# Nanobody variants against a YdhG-like domain-containing protein

The target is a bacterial YdhG-like domain-containing protein: MAAPKTQQTDEDPQALIDGIGDERKRDDADRLLRLMAEATGEPPKRWGPTMIGFGSFHYRYASGHEGDTMKVGFAPRKTALTLYGLQGHARSAELLSGLGKHTLGKGCVYIKRLDDVDTDVLRELIAHAHAEAEGSLDSHA

The starting nanobody, numbered sequentially along its chain: QLQLVESGGGLVQAGGSMRLSCAASRNKKFLYMGWHRQAPGKQRELVAKIGFIVTDYADSVKGRFTISRDNTKNTVYLQMNSLKVEDTAVYYCAARDLFTTKDYWGQGTQVTVSS

This is the structural model for those sequences.
Amino acid sequence: MAAPKTQQTDEDPQALIDGIGDERKRDDADRLLRLMAEATGEPPKRWGPTMIGFGSFHYRYASGHEGDTMKVGFAPRKTALTLYGLQGHARSAELLSGLGKHTLGKGCVYIKRLDDVDTDVLRELIAHAHAEAEGSLDSHA
Amino acid sequence: QLQLVESGGGLVQAGGSMRLSCAASRNKKFLYMGWHRQAPGKQRELVAKIGFIVTDYADSVKGRFTISRDNTKNTVYLQMNSLKVEDTAVYYCAARDLFTTKDYWGQGTQVTVSS
């Protein structure tokens, strides 16, 4: 099930991370923010109350439904980091198979601890997904 | 107002070593920090940069120079070994803001390598 559409805002992305009480989870979210910024070359931006996105694109369906969405991003959740935009691209399945410990949802990837994954593989997965974002209609409906 | 402040330059004999330091005047998160240099009559060139994942060096300094970063002090260092006369230049600290992607530059420090 796809998440409801949300809008980019001018809220401070660091404030979301700084508000996490658990030190380990806060450190992981900060590390992921830096990793995504470096892998994409995009500045982090807030999307709705809970998400941080890197890059954006406009979509328009034949029905006339249109909007803007992030290319890749994440939300720090109580139980895991939820990563968006990483599925449905040409090399997604290959890169996910080498990532390390994770689970998959509809259009998203869940990672409990960044220490459980290979950072180089994660960087490549993010970079690939960012480069291919407008080519995957399945990820963004 | 953010400033990058270089230190550690000066005169050194060929074959010698020197360590440059650069500190940000305010606590700020940078995507990467690094060093560029400009020799007389030449264009400014990248020497080394250090990000979260990637560390990159110019071919001319690989194996001789080492960049490192102290994240707790917002400081970057350049250890320069086996110095050559052609390393003579003004060395500039540079950093890119994580959130705005704006580049900041130091005022530069002179490194002179004598034969």

All structures and binding outcomes here are computed predictions, with no measurements behind them.

## Round 1: K29Q and F99N

The K29Q/F99N variant is predicted to bind worse than the starting design, which remains the incumbent. In the incumbent, K29 in CDR1 forms a salt bridge with target D30 and a hydrogen bond with Q14, while F99 in CDR3 rests against target P13, Q14 and P44. The variant cannot be placed reliably. Losing the charge, the aromatic ring or both could be responsible.

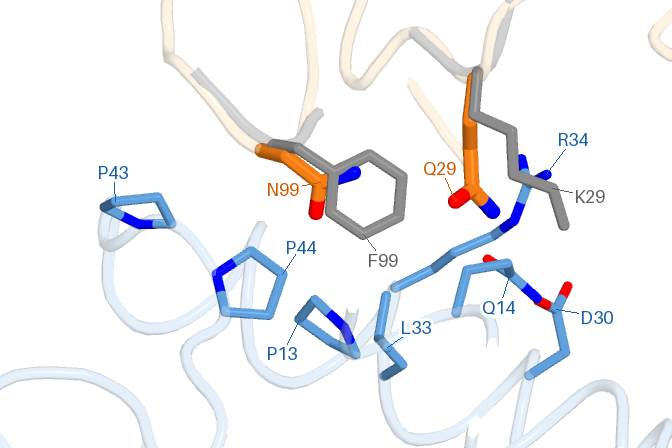
K29Q and F99N on the incumbent's pose, with old side chains gray, new ones orange and target residues, including P13, Q14, D30 and P44, blue. The close-ups each come from a single predicted structure, whose polar contacts are dashed; the text follows the consensus of the predictions, so the two can differ.

## Round 2: F30Q

F30Q yields a looser predicted binder and is dropped. Binder F30, in CDR1, has no consistent contact with the target, and the variant's pose is uncertain, so contacts do not explain the result. The ring may support the loop's shape.

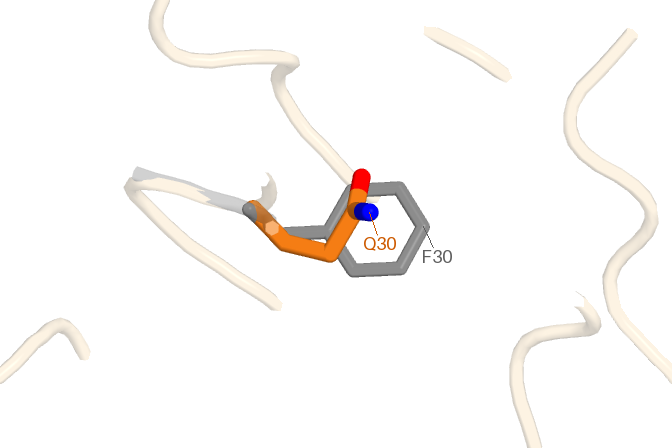
F30Q on the incumbent's pose, with no target residue near enough to draw.

## Round 3: L31D and L98F

Swap in L31D and L98F and the binder is expected to end up weaker, so the incumbent stays. L31 in CDR1 lies against target A37 and E38, and L98 in CDR3 against target L33. No dependable pose emerges for the variant. Aspartate might be repelled by E38, and phenylalanine might fit poorly against the helix, but their effects cannot be separated.

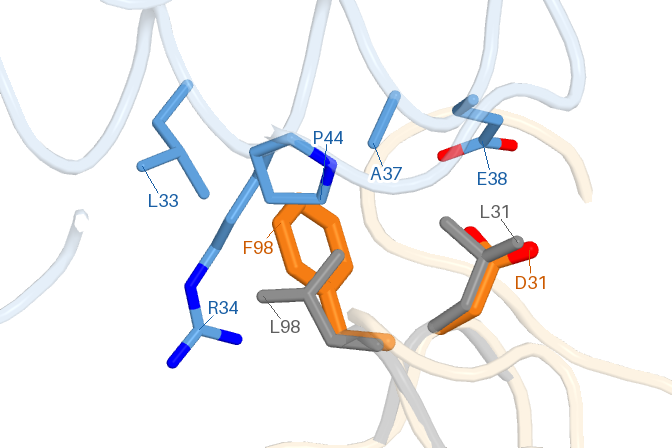
L31D and L98F on the incumbent's pose, near target L33, A37 and E38.

## Round 4: F99S and T101L

When F99S and T101L modify CDR3, predicted affinity falls, and neither is kept. Binder F99 covers target P13, Q14 and P44, and binder T101 meets target P43. The new contacts are unresolved. As in round 1, a small polar residue replaces a ring well suited to proline surfaces, though again a second change clouds the cause.

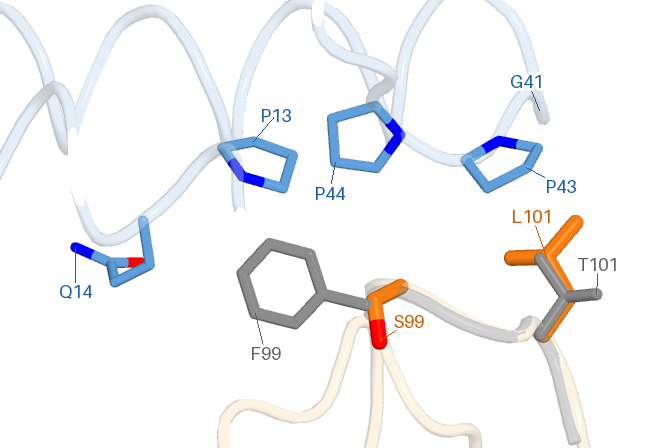
F99S and T101L on the incumbent's pose, near target P13, Q14, P43 and P44.

## Round 5: L98N

With L98N, the modelled complex seems more loosely bound, and the incumbent stands. Leucine touches target L33, while the asparagine variant has no trustworthy placement. The two side chains are similar in size, which suggests that a polar amide is a poor partner for this nonpolar spot.

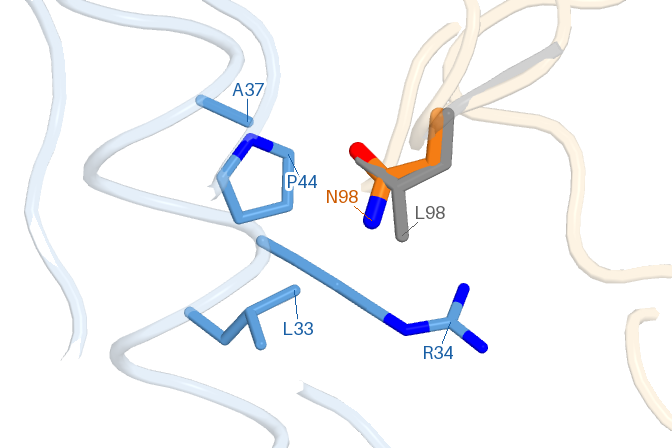
L98N on the incumbent's pose, near target L33, R34, A37 and P44.

## Round 6: V54T and T101M

The V54T/T101M variant is predicted to bind better and becomes the incumbent. In CDR2, T54 keeps valine's backbone hydrogen bond to target E38 and adds another to that residue, as its hydroxyl allows. In CDR3, the longer M101 retains the contact with target P43 and also reaches E42. Binder K29 loses its hydrogen bond to target Q14. Either change, or both, may account for the gain.

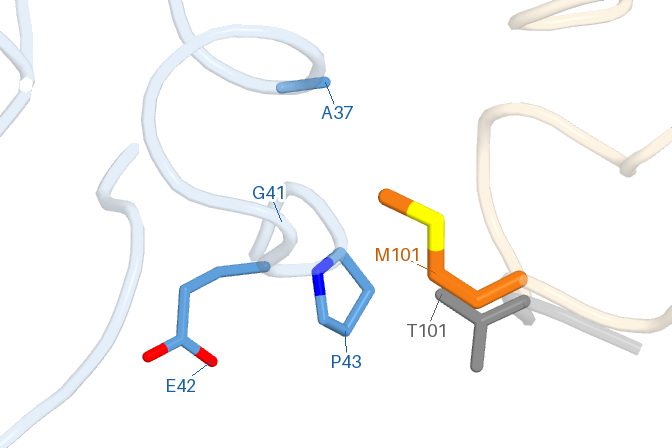
T101M beside target A37, G41, E42 and P43.

## Round 7: G51K

G51K, applied to this binder, yields a tighter predicted complex and is carried forward. Glycine at this CDR2 position only grazes target E38, whereas lysine lies against it. Binder K29 also regains its hydrogen bond to target Q14 and now leans on R34. The added packing probably helps. A positive charge near glutamate may help too, although no salt bridge to E38 appears.

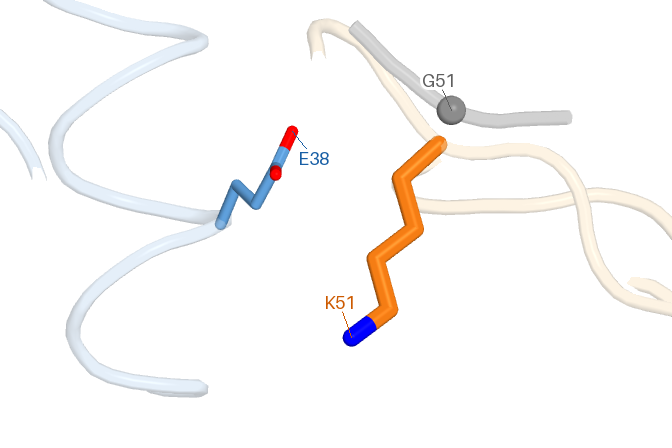
G51K beside target E38.

## Round 8: L98M

Swap in L98M and the model gives a stronger binder, the new incumbent. Going into this round, binder L98 only skims target L33, R34, A37, P43 and P44. Methionine settles against all of these but P43, plausibly because its unbranched, flexible chain fits between helix and loop. Nearby, binder T54 trades its backbone hydrogen bond to target E38 for packing, and binder L31 loses its contact with E38.

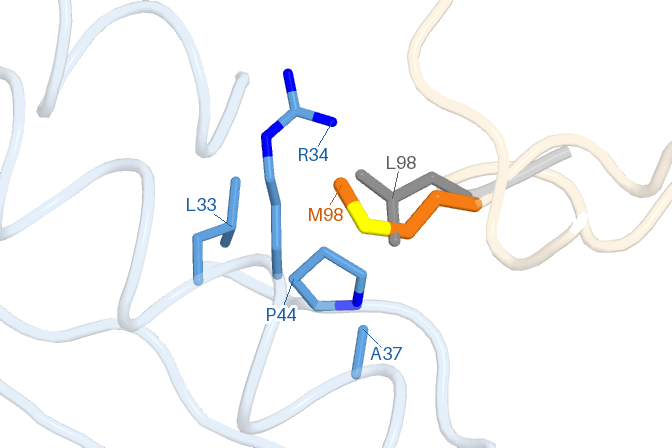
L98M among target L33, R34, A37 and P44.

## Round 9: I53F and F99W

I53F and F99W go in together, and computed affinity falls, so both are discarded. In CDR2, I53 contacts target L35, T119 and R123. F53 keeps L35 and the backbone hydrogen bond to E38, but exchanges T119 and R123 for packing on R34 and E38. Binder W99 keeps phenylalanine's contacts with target P13, L33 and P44 and adds Q14.

Elsewhere, binder L31 gains target E38 and binder M101 gains target G41, while binder F52 loses target R31 and L35 and binder T54 stops packing against E38. The losses around CDR2 may outweigh the gains, though neither change is tested alone.

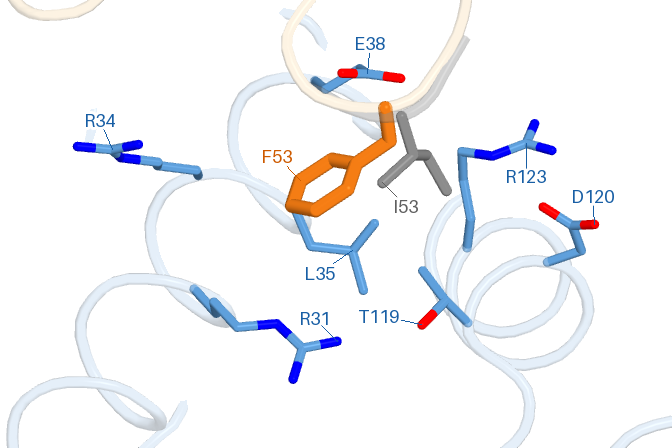
I53F among target R34, L35, E38, T119 and R123.

## Round 10: K51R and M98Y

With K51R and M98Y, the predicted complex seems far more loosely bound, and the incumbent is retained. Binder K51 rests on target E38, and binder M98 fits among target L33, R34, A37 and P44. The variant has no clear pose. Since arginine preserves the charge, the bulky tyrosine is the likelier culprit, but the pair cannot establish that.

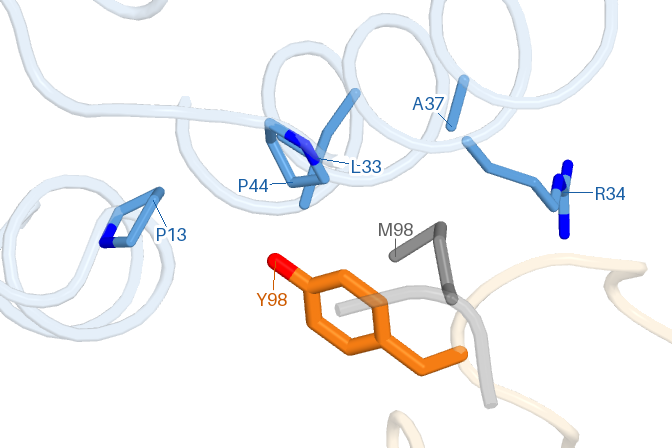
M98Y near target P13, L33, R34, A37 and P44.

## Round 11: F52Q

The F52Q variant is predicted to bind far worse and is set aside. In CDR2, F52 spreads over target R31, R34 and L35 and makes a backbone hydrogen bond to E38. Where the variant sits is uncertain. Glutamine probably cannot replace a broad ring lying on leucine and the nonpolar stems of arginines.

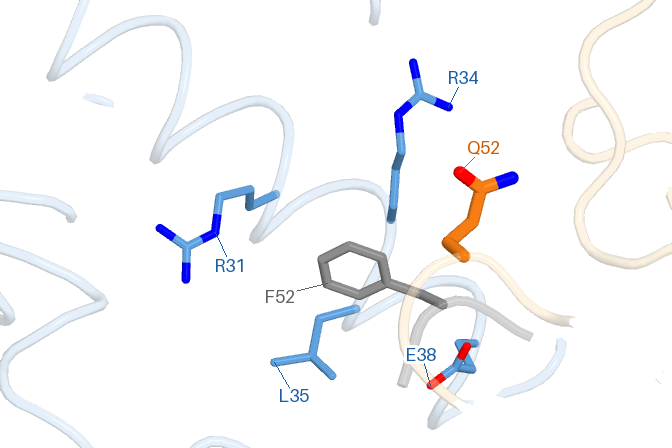
F52Q near target R31, R34, L35 and E38.

## Round 12: L31Y

L31Y yields a far looser binder in the prediction, so leucine stays. Binder L31 sits against target A37, and the tyrosine variant cannot be positioned with confidence. Meeting an alanine brings a side chain close to the helix backbone, where there may be too little room for a large ring.

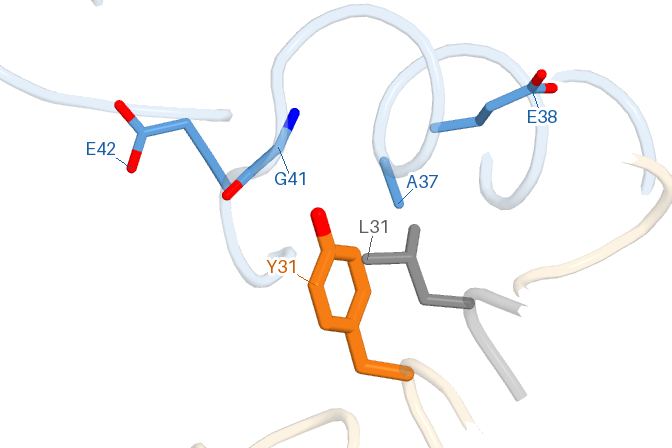
L31Y near target A37, E38, G41 and E42.

## Round 13: K29I

Swap in K29I and the binder is predicted to end up much weaker, leaving the incumbent in place. Lysine provides the salt bridge to target D30, the hydrogen bond to Q14 and packing against L33 and R34. Isoleucine keeps only the R34 contact. CDR2 shifts too: F52 loses target R31 and L35, while at target E38, binder I53 gains packing and T54 exchanges packing for a backbone hydrogen bond. Lysine's interactions appear to be worth more than relief from the like charge of target R34.

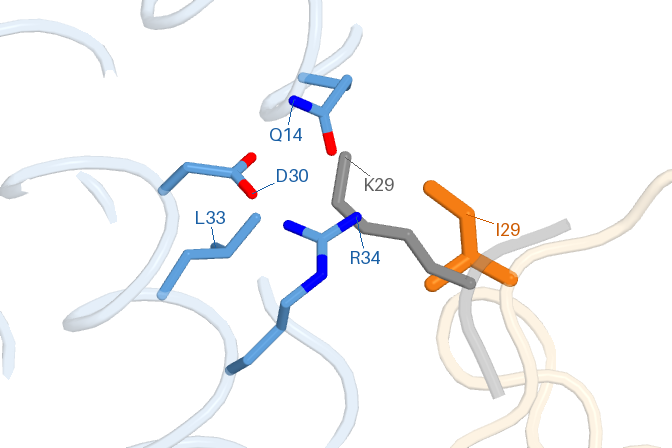
K29I near target Q14, D30, L33 and R34.

## Round 14: K51T and M98H

When K51T and M98H modify the binder, expected affinity falls sharply, and the pair is rejected. The variant gives no reliable contacts. Threonine may be too short to reach target E38 as lysine does, and histidine too polar and rigid for methionine's place beside target L33 and A37. Either could explain the loss.

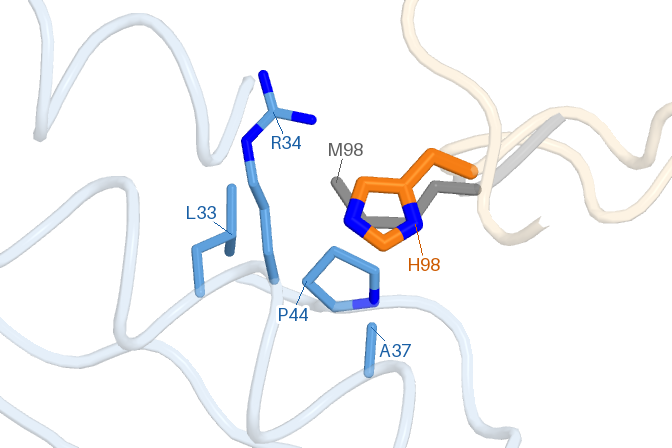
M98H on the incumbent's pose, near target L33, R34, A37 and P44.

## Round 15: L31V and M98E

With L31V and M98E, the modelled complex seems much more loosely bound, and the incumbent holds. The variant's placement is unresolved. Valine may fall short of leucine's contact with target A37, while glutamate would put a charge into the largely nonpolar patch that methionine fills. Their separate costs are unknown.

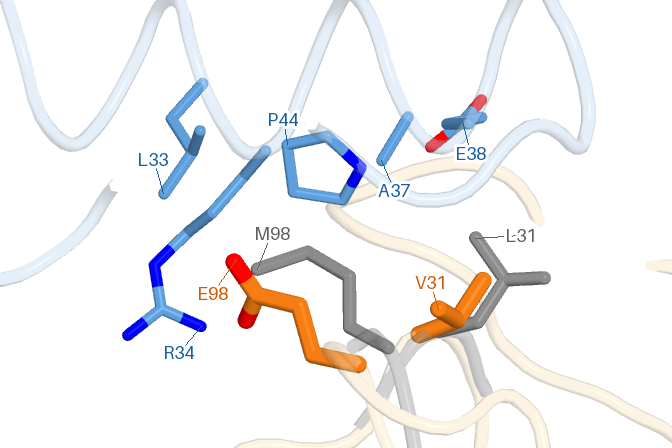
L31V and M98E on the incumbent's pose, near target L33, R34, A37, E38 and P44.

## The best design

The best design carries G51K, V54T, L98M and T101M: QLQLVESGGGLVQAGGSMRLSCAASRNKKFLYMGWHRQAPGKQRELVAKIKFITTDYADSVKGRFTISRDNTKNTVYLQMNSLKVEDTAVYYCAARDMFTMKDYWGQGTQVTVSS

It is predicted to bind far better than the start, with a confidently modelled interface.

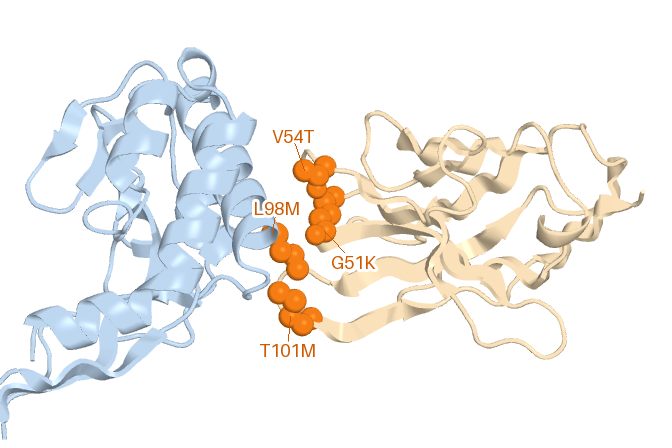
The final complex, with the target pale blue, the binder pale orange and side chains that differ from the start as orange spheres.

## What this target wants from a binder

The predictions favor a binder that covers the target helix from D30 to E38 and the following loop through P44. Single changes give the clearest evidence. They favor lysine at binder position 29 for target D30 and Q14, lysine over glycine at 51 for target E38, and phenylalanine at 52 for target R31, R34 and L35. They also favor flexible, nonpolar methionine at 98 for the patch around target L33, and leucine over tyrosine at 31 against target A37. Binder F30 is worth keeping despite its lack of steady contact.

Paired changes give more tentative support to binder I53 against target L35, T119 and R123, to a hydroxyl at 54 for target E38, and to F99 and M101 against the target's prolines.

The predictions argue against removing the charge at binder 29, replacing the rings at 30 or 52 with glutamine, and putting polar residues at 98. Extra bulk is no general remedy either: every variant with a new or larger ring at 31, 53, 98 or 99 is predicted to bind worse, though most carry a second change.